Q: The target is an RNase H type-1 domain-containing protein from Solanaceae, possibly just one domain of it: MAMFMPNFNLQHDPISTTQNTTQYCHLRSTIEKRNSPFLVSWSFPPPGYVKINTDGSFMPKSGEAGYGVIARDDKGMWLGGFYGRLDTKSTSSLTPELWAIHEALRQVKHCNLKKVIIETDSNEALMLISRAKKVDANHPDHKVIEDCRILLSEVETCLIHTLRQGNNCADQLAKLGRKQSQNSVILDHPPPFMHQWLLADMSHIAYARYPKHAR

The starting design is a 63-residue minibinder: MTKEERFEEFKRDTKEAFKRKIEKGVINPPGIFSEEEKQEAMKKYDFTEEEYEEAQYGLFYNR

Structure prediction before any mutation:
Amino acid sequence: MAMFMPNFNLQHDPISTTQNTTQYCHLRSTIEKRNSPFLVSWSFPPPGYVKINTDGSFMPKSGEAGYGVIARDDKGMWLGGFYGRLDTKSTSSLTPELWAIHEALRQVKHCNLKKVIIETDSNEALMLISRAKKVDANHPDHKVIEDCRILLSEVETCLIHTLRQGNNCADQLAKLGRKQSQNSVILDHPPPFMHQWLLADMSHIAYARYPKHAR
Amino acid sequence: MTKEERFEEFKRDTKEAFKRKIEKGVINPPGIFSEEEKQEAMKKYDFTEEEYEEAQYGLFYNR
Repeated sequence: MAMFMPNFNLQHDPISTTQNTTQYCHLRSTIEKRNSPFLVSWSFPPPGYVKINTDGSFMPKSGEAGYGVIARDDKGMWLGGFYGRLDTKSTSSLTPELWAIHEALRQVKHCNLKKVIIETDSNEALMLISRAKKVDANHPDHKVIEDCRILLSEVETCLIHTLRQGNNCADQLAKLGRKQSQNSVILDHPPPFMHQWLLADMSHIAYARYPKHAR
Repeated sequence: MTKEERFEEFKRDTKEAFKRKIEKGVINPPGIFSEEEKQEAMKKYDFTEEEYEEAQYGLFYNR
């Protein structure tokens, strides 16, 4: 755990240009629905914030699953990242999404980070963890959902939704996590295959999104 | 130019060149750090090999 962001010190400026994390995340979570294609890109967090992107990867035929997590500063510079494989076969894509968020929240708490935004492209995971959707006792992921709810209540961070096209770096790490055997691999520096994805996000490269109703 | 000025010019130009490749429809562009691009950058920005490696790494990660 202490290895996730080894060179990052929590540097709090009591005078922030952003009022607080909750107000920022509320403003950022509103998305207008569209019937035609539109452009999506990863966005920088506000000055002094850390953005943590999370993603899961799931192979329906085999049940194999993995997750990926990446932290970047307000200039899009790599602060840390990790990926892992889930030991048990998953029955849905939700499970690895939840575990990615769980591990991100654990790191935020362990490192006592402030001014953190966690992004997921799983609206279902967001609704469950934020308590916008109820969890029955028979939900296969009820334990990790409850753990995330508790962790989220213990940290000064918020969880927001992003569209998949704005979450490419985490997606690449999640796929790597699924395709190898270790439960957790902490990255000392960005791997070379990530360079193009990091550069794309830093350069505000936008990708077309085709709504399901665009015809 | 100072070393710092050459580094910043390299970073700016590299980001712009990458953006142009994407705008032309090259998804996941290969070889933006190829040996050919390394030699071109070393000549253009007057980098030693060590300076090029420092500049390239500095695009993504503070040491």

Where do they meet?

A: Around a target helix running from His195 to Ser203, with neighbors including Met77, Trp78, His189, Pro190 and Ile205. All structures and binding effects here are computed predictions, not measurements.

Q: Could F18D+Y57R weaken the predicted interaction?

A: In the starting design, our first incumbent, Phe18 on helix 1 rests against target Gln196, Leu199 and Ala200, and Tyr57 on helix 3 against target His189. Yes, the pair is expected to weaken it. No reliable bound structure emerges, but putting charges where aromatic rings were packed is plausibly costly.

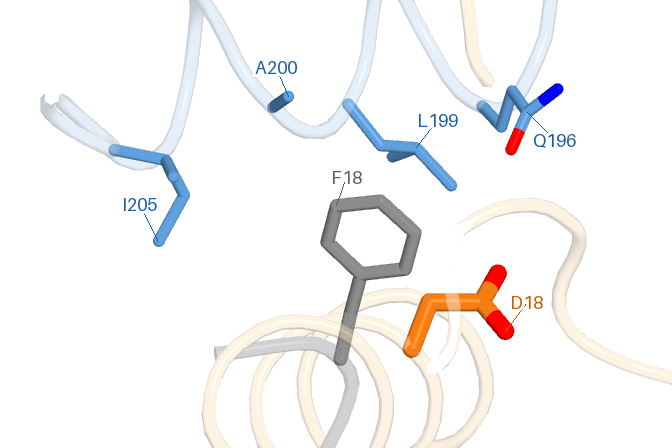
F18D beside target Gln196, Leu199, Ala200 and Ile205, with the old side chain gray, the new one orange and target residues blue. Here and below, any dashes link polar atoms that lie close in one sampled model; the text counts only contacts that most of the models share.

Q: Does F60V gain or lose computed affinity?

A: Binder Phe60, on helix 3, makes a backbone hydrogen bond with target Trp78 and nestles among His195, Leu198, Leu199 and Met202. The variant is predicted to lose affinity. Its placement is uncertain, though valine is probably too short to fill this largely hydrophobic pocket.

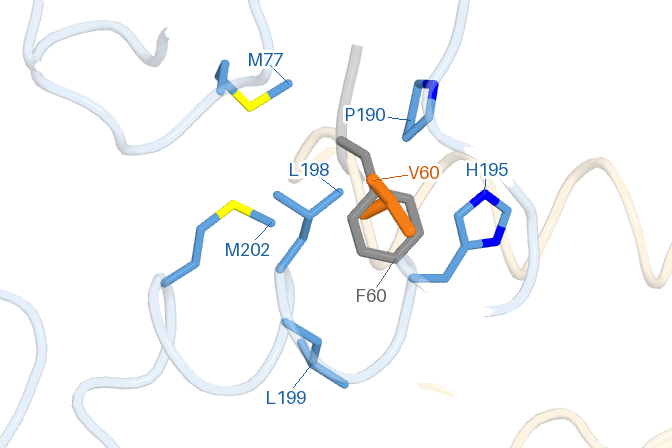
F60V among target His195, Leu198, Leu199 and Met202.

Q: Were the binder to carry L59H, how would it fare?

A: Its Leu59, on helix 3, only grazes target Met77 and Met202. It is expected to fare worse than the incumbent. The new contacts cannot be trusted; a polar histidine may be a poor neighbor for the methionines.

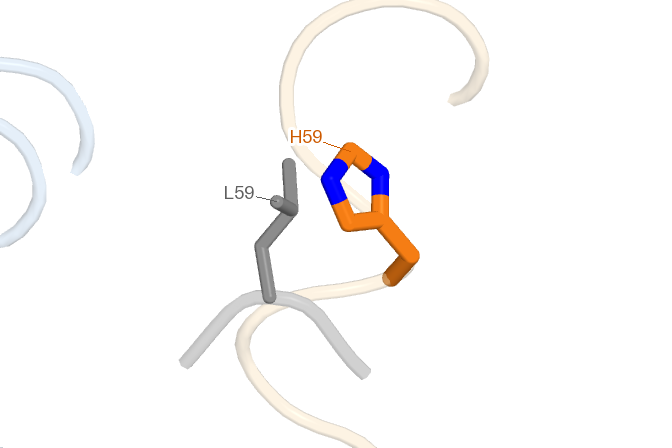
L59H, with no target residue near enough to draw.

Q: Give a verdict on K15Y+F18S: is modelled binding tighter, looser or the same?

A: On binder helix 1, Lys15 brushes target Leu199 and Ser203, while Phe18 covers target Gln196, Leu199 and Ala200. Looser, by prediction, with no dependable pose. Serine would give up the ring's nonpolar surface, but this trial cannot separate the substitutions.

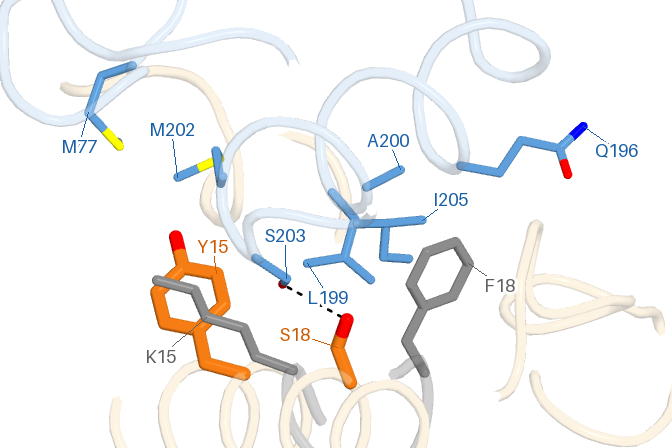
K15Y+F18S near target Gln196, Leu199, Ala200 and Ser203.

Q: Is I32F+F33V predicted to bind better or worse?

A: Both sit in a binder loop, Ile32 just reaching target Leu199 and Phe33 leaning on target His195. The prediction is worse than the incumbent. The binder cannot be placed reliably; perhaps moving the aromatic bulk along by one position spoils the loop's fit.

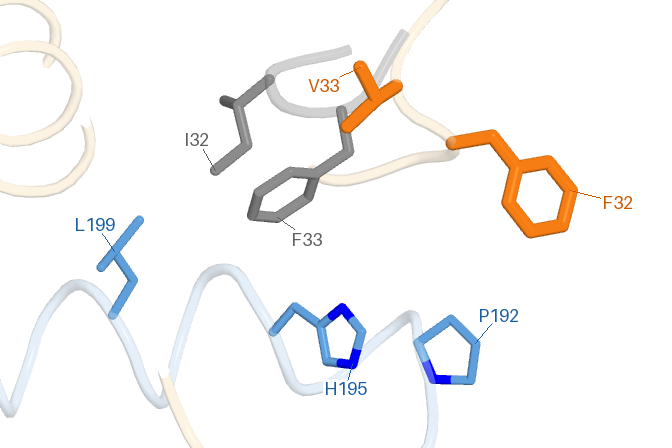
I32F+F33V laid onto the earlier design's pose, near target Pro192, His195 and Leu199.

Q: Should I prioritize Y57G+F60W?

A: Binder Tyr57 lies against target His189, and binder Phe60 occupies the pocket beside target Leu198. No, deprioritize it; predicted binding falls. With no clear pose, the cause is a guess: tryptophan may be oversized, or glycine may destabilize helix 3 while removing a contact.

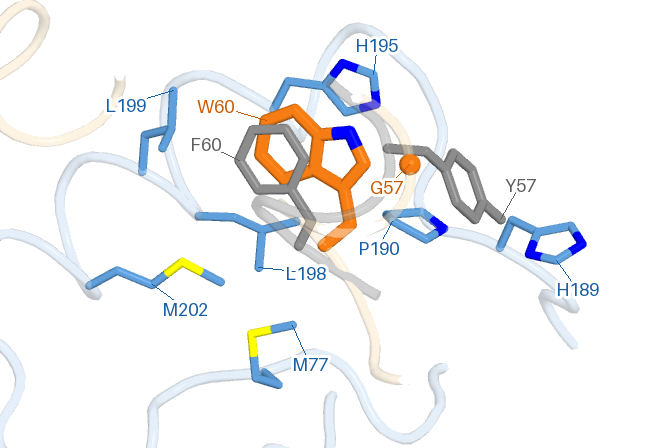
Y57G+F60W near target His189, His195, Leu198 and Met202.

Q: Could F18L+F60V weaken the modelled interaction?

A: The binder's Phe18 and Phe60 both press on the target helix, sharing its Leu199. Yes, weaker binding is predicted, and the bound arrangement is unresolved. F60V is already unfavorable alone, so this says little about leucine at binder position 18.

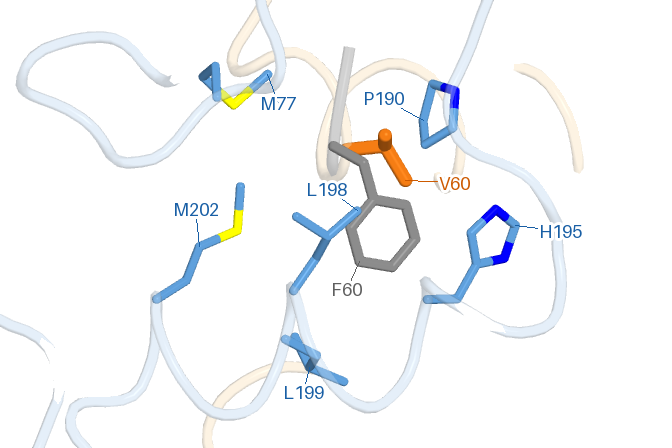
F60V laid onto the earlier design's pose, among target His195, Leu198, Leu199 and Met202.

Q: Explain whether I32V+Y61V is expected to gain or lose affinity.

A: Binder Ile32 skims target Leu199. Binder Tyr61, in the loop after helix 3, contacts target Trp78, His189 and Pro190, and hydrogen-bonds to Asn7 and the Asp188 backbone. The variant shows a large predicted gain and becomes the incumbent.

Val32 now sits against target His195 and Gln196. Val61 keeps target Trp78 and Pro190 without tyrosine's hydrogen bonds, and binder Asn62 gains a hydrogen bond to target Asp73 and contact with Met77. Smaller side chains may let both loops settle better, although neither substitution can be credited alone.

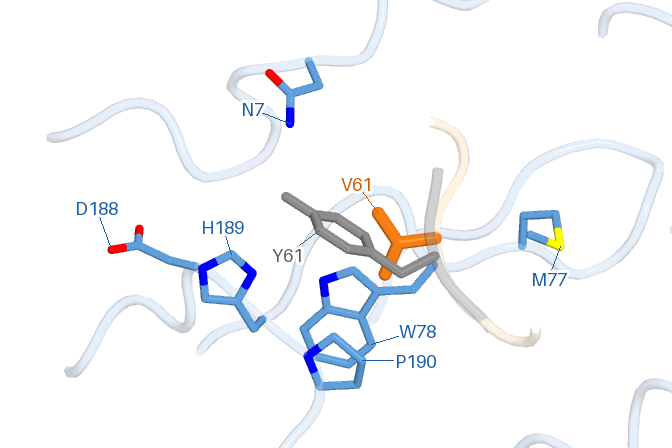
Y61V near target Asn7, Trp78, Asp188, His189 and Pro190.

Q: How would the binder fare with F60I+R63Y?

A: Its Phe60 fills the pocket on the target helix, while its terminal Arg63 has no lasting contact. It is expected to fare far worse than the incumbent. No convincing pose emerges; isoleucine, branched near the backbone like valine, probably cannot stand in for a flat ring.

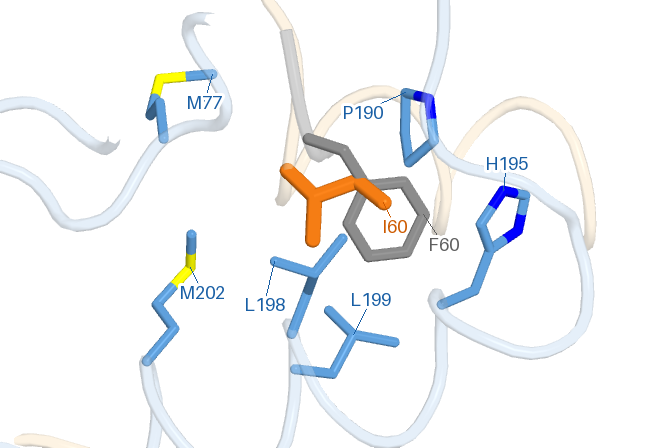
F60I among target His195, Leu198, Leu199 and Met202.

Q: What is the verdict on N28Q+F60L?

A: Binder loop residue Asn28 has no steady partner, whereas binder Phe60 meets target His195, Leu198, Leu199 and Met202. Much looser, as computed. The geometry is uncertain and N28Q may contribute, but hydrophobicity alone seems insufficient for that pocket.

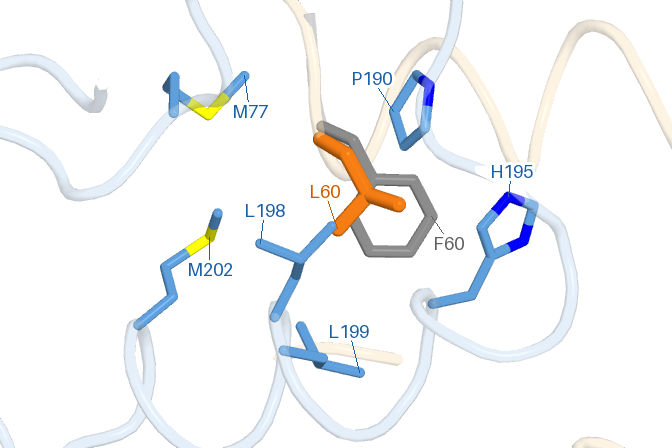
F60L among target His195, Leu198, Leu199 and Met202.

Q: Is I22V expected to bind better or worse?

A: Binder Ile22, on helix 1, touches target Ile205. The prediction is far better, so I22V joins I32V+Y61V in the incumbent. Val22 retains that contact, and binder Gly25 gains a backbone-to-backbone hydrogen bond with target Ala206. Trimming a methyl group may let the neighboring backbone approach the target, at least in this version of the binder.

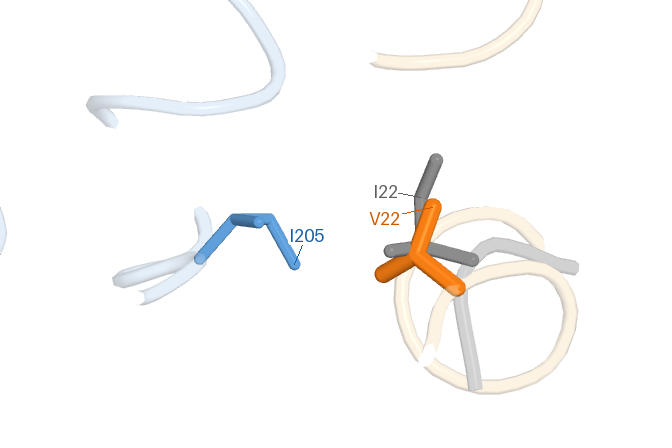
I22V beside target Ile205.

Q: Should Q56M+F60L be a priority?

A: Binder Gln56, on helix 3, rests on target His195, which also lines the pocket for binder Phe60. No; predicted binding falls steeply, leaving no trustworthy pose. The missing ring is the likelier cause, given the earlier trials, although Q56M is not assessed alone.

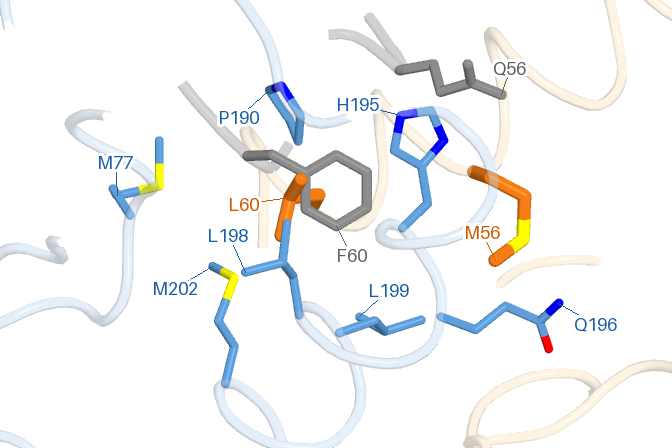
Q56M+F60L near target His195, Gln196, Leu199 and Met202.

Q: Could V26I+N62D weaken the predicted interaction?

A: In the binder's loops, Val26 shares a backbone hydrogen bond with target Ala206 and contacts Tyr207, while binder Asn62 hydrogen-bonds to target Asp73 and contacts Met77. Yes, it is expected to weaken it. Ile26 has no stable contact, and Asp62 keeps target Met77 but puts its negative charge near Asp73. Repulsion, the lost loop contacts or both could be responsible.

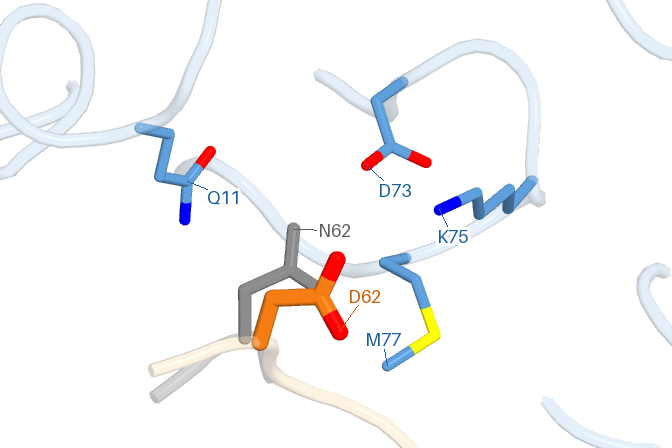
N62D near target Asp73, Lys75 and Met77.

Q: Does I27S+N62P gain or lose computed affinity?

A: Binder loop residue Ile27 lightly touches target Trp197 and Tyr207, and binder Asn62 engages target Asp73 and Met77. The variant gains predicted affinity, and both substitutions enter the incumbent.

Ser27 has no persistent contact. Pro62 gives up the hydrogen bond but lies against target Met77 and Leu79, which plausibly suit its nonpolar ring. The loop around position 27 also changes its grip: binder Gly25 releases target Ala206, binder Val26 leaves target Tyr207, and binder Asn28 leaves target Trp197. Asn28 instead hydrogen-bonds to the Ala206 backbone and, with binder Pro29, meets Tyr207. Either region could supply the gain.

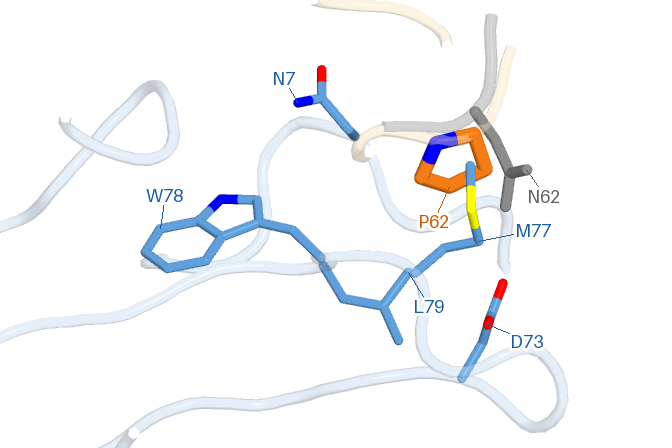
N62P near target Asp73, Met77, Trp78 and Leu79.

Q: Were the binder to carry F60Y, how would it fare?

A: Its Phe60 still has the backbone bond to target Trp78 and the pocket of His195, Leu198, Leu199 and Met202. The prediction is far worse than the incumbent. Tyrosine keeps those contacts, but binder Val32 and Phe33 lose target His195, and binder Asn28 loses its bond to target Ala206. Accommodating the hydroxyl may shift the binder enough to disturb other parts of the interface.

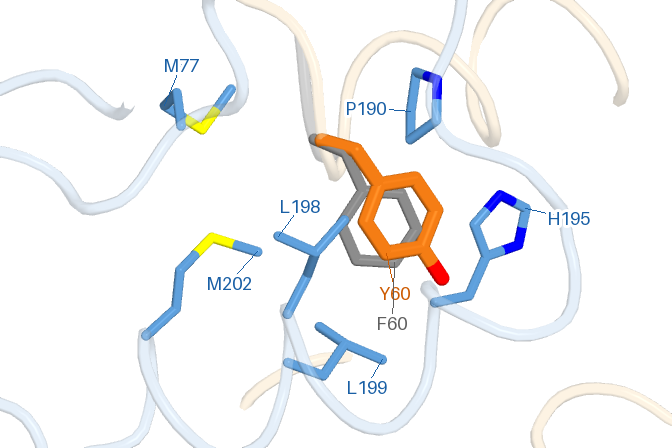
F60Y among target His195, Leu198, Leu199 and Met202.

Q: With V32Q+G58L, is predicted binding tighter, looser or the same?

A: Binder Val32 rests on target His195 and Gln196; Gly58, on binder helix 3, scarcely reaches target Met77. Looser, as modelled. Gln32 contacts target Pro192 instead, and Leu58 still only grazes Met77. Binder Lys15 gains target Leu199, and binder Phe18 and Pro30 gain target Gln196. However, binder Asn28 loses target Ala206 and Tyr207, and binder Pro29 loses its backbone hydrogen bond to Gln196. A longer, polar side chain at position 32 may unseat the loop.

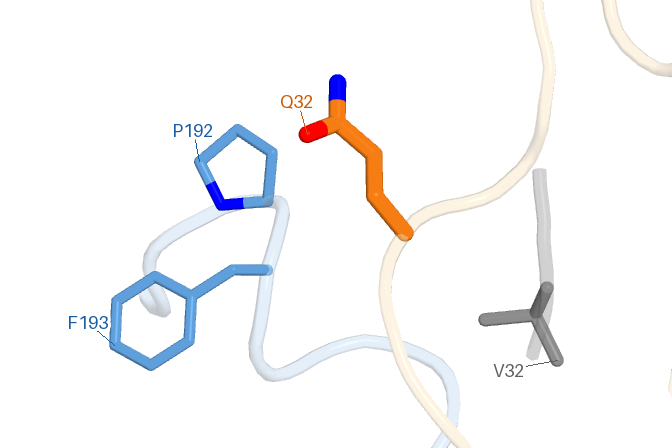
V32Q near target Pro192 and Phe193, with the old binder laid onto the new pose.

Q: Is P29T+L59F expected to bind better or worse?

A: Besides its backbone bond, binder loop residue Pro29 nests against target Gln196, Trp197 and Tyr207. Binder Leu59 brushes target Met77, Leu199 and Met202. Binding is predicted to be far worse. Phe59 does settle on Leu199 and Met202, but Thr29 retains only packing with Gln196, and binder Asn28 loses target Ala206 and Tyr207. Proline's rigid ring probably helps shape the loop for this surface.

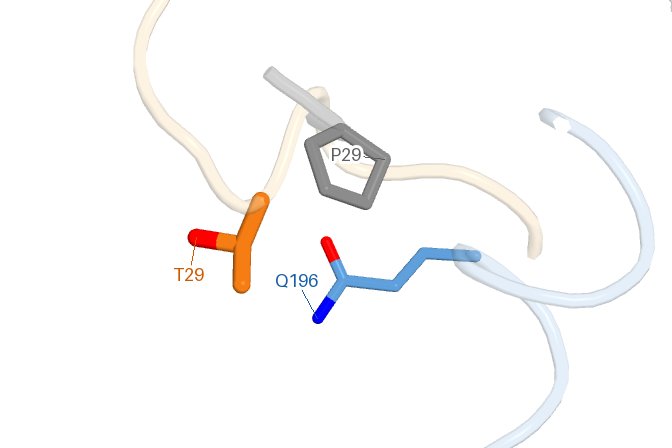
P29T beside target Gln196, with the old binder laid onto the new pose.

Q: Should I prioritize V22I+V32L?

A: Binder Val22 meets target Ile205, and binder Val32 meets target His195 and Gln196. There is no particular reason to; predicted binding is about unchanged, and the incumbent stays. Both new residues keep those partners. Binder Leu32 and Lys15 add target Leu199, while binder Gln56 loses target His195 and binder Phe60 loses target Met202. The contacts do not settle why undoing I22V is tolerated here: leucine may compensate, or the rearranged loop may depend less on Val22.

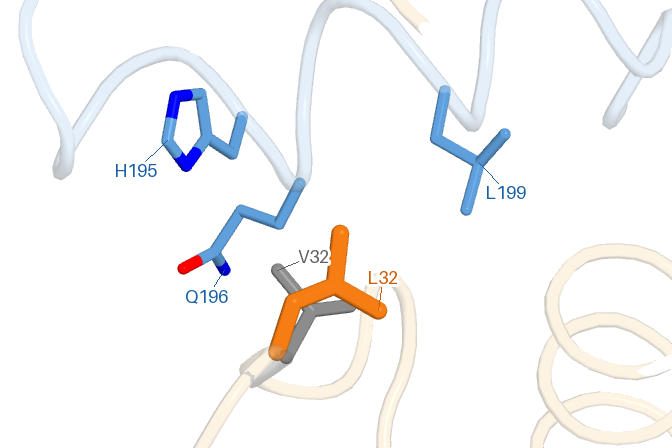
V32L near target His195, Gln196 and Leu199.

Q: Which design is best overall?

A: The one carrying I22V+I27S+I32V+Y61V+N62P, predicted to bind far better than the start, with a confidently modelled interface: MTKEERFEEFKRDTKEAFKRKVEKGVSNPPGVFSEEEKQEAMKKYDFTEEEYEEAQYGLFVPR

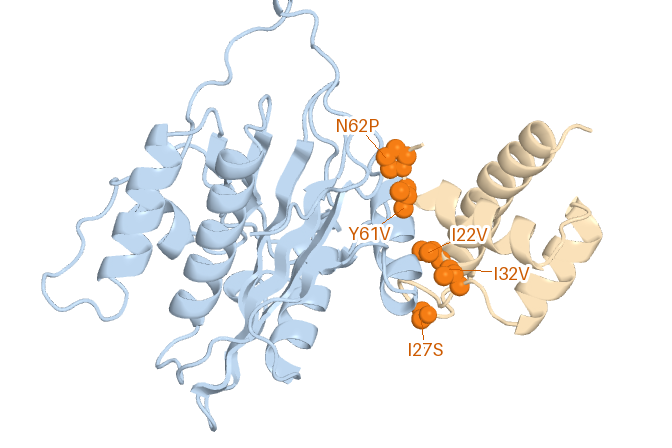
The final complex, with the target pale blue, the binder pale orange and side chains that differ from the start as orange spheres.

Q: What does this target want from a binder?

A: Most clearly, the predictions favor phenylalanine at binder position 60, in the pocket of target His195, Leu198, Leu199 and Met202. Valine and tyrosine each do worse alone, as does every pair containing leucine, isoleucine or tryptophan there. Next to it, the predictions favor designs with compact, nonpolar Val61 and Pro62 over target Met77, Trp78, Leu79 and Pro190, although each arrives with another substitution.

On binder helix 1, they favor keeping Phe18 against target Leu199, Ala200 and Ile205, with Val22 on Ile205; isoleucine at 22 is comparable when paired with Leu32. The following binder loop appears best served by Asn28 bonding to target Ala206, Pro29 against target Trp197 and Tyr207, and a modest aliphatic side chain at 32. Binder Phe33 and Gln56 add packing on target His195, and binder Tyr57 reaches target Asn7 and His189.

Paired trials suggest, less firmly, avoiding small polar residues at binder position 18, glutamine at 32, a negative charge facing target Asp73, and the loss of binder Pro29. Extra contacts elsewhere do not appear to repay loosening the loop's hold on target Ala206 and Tyr207.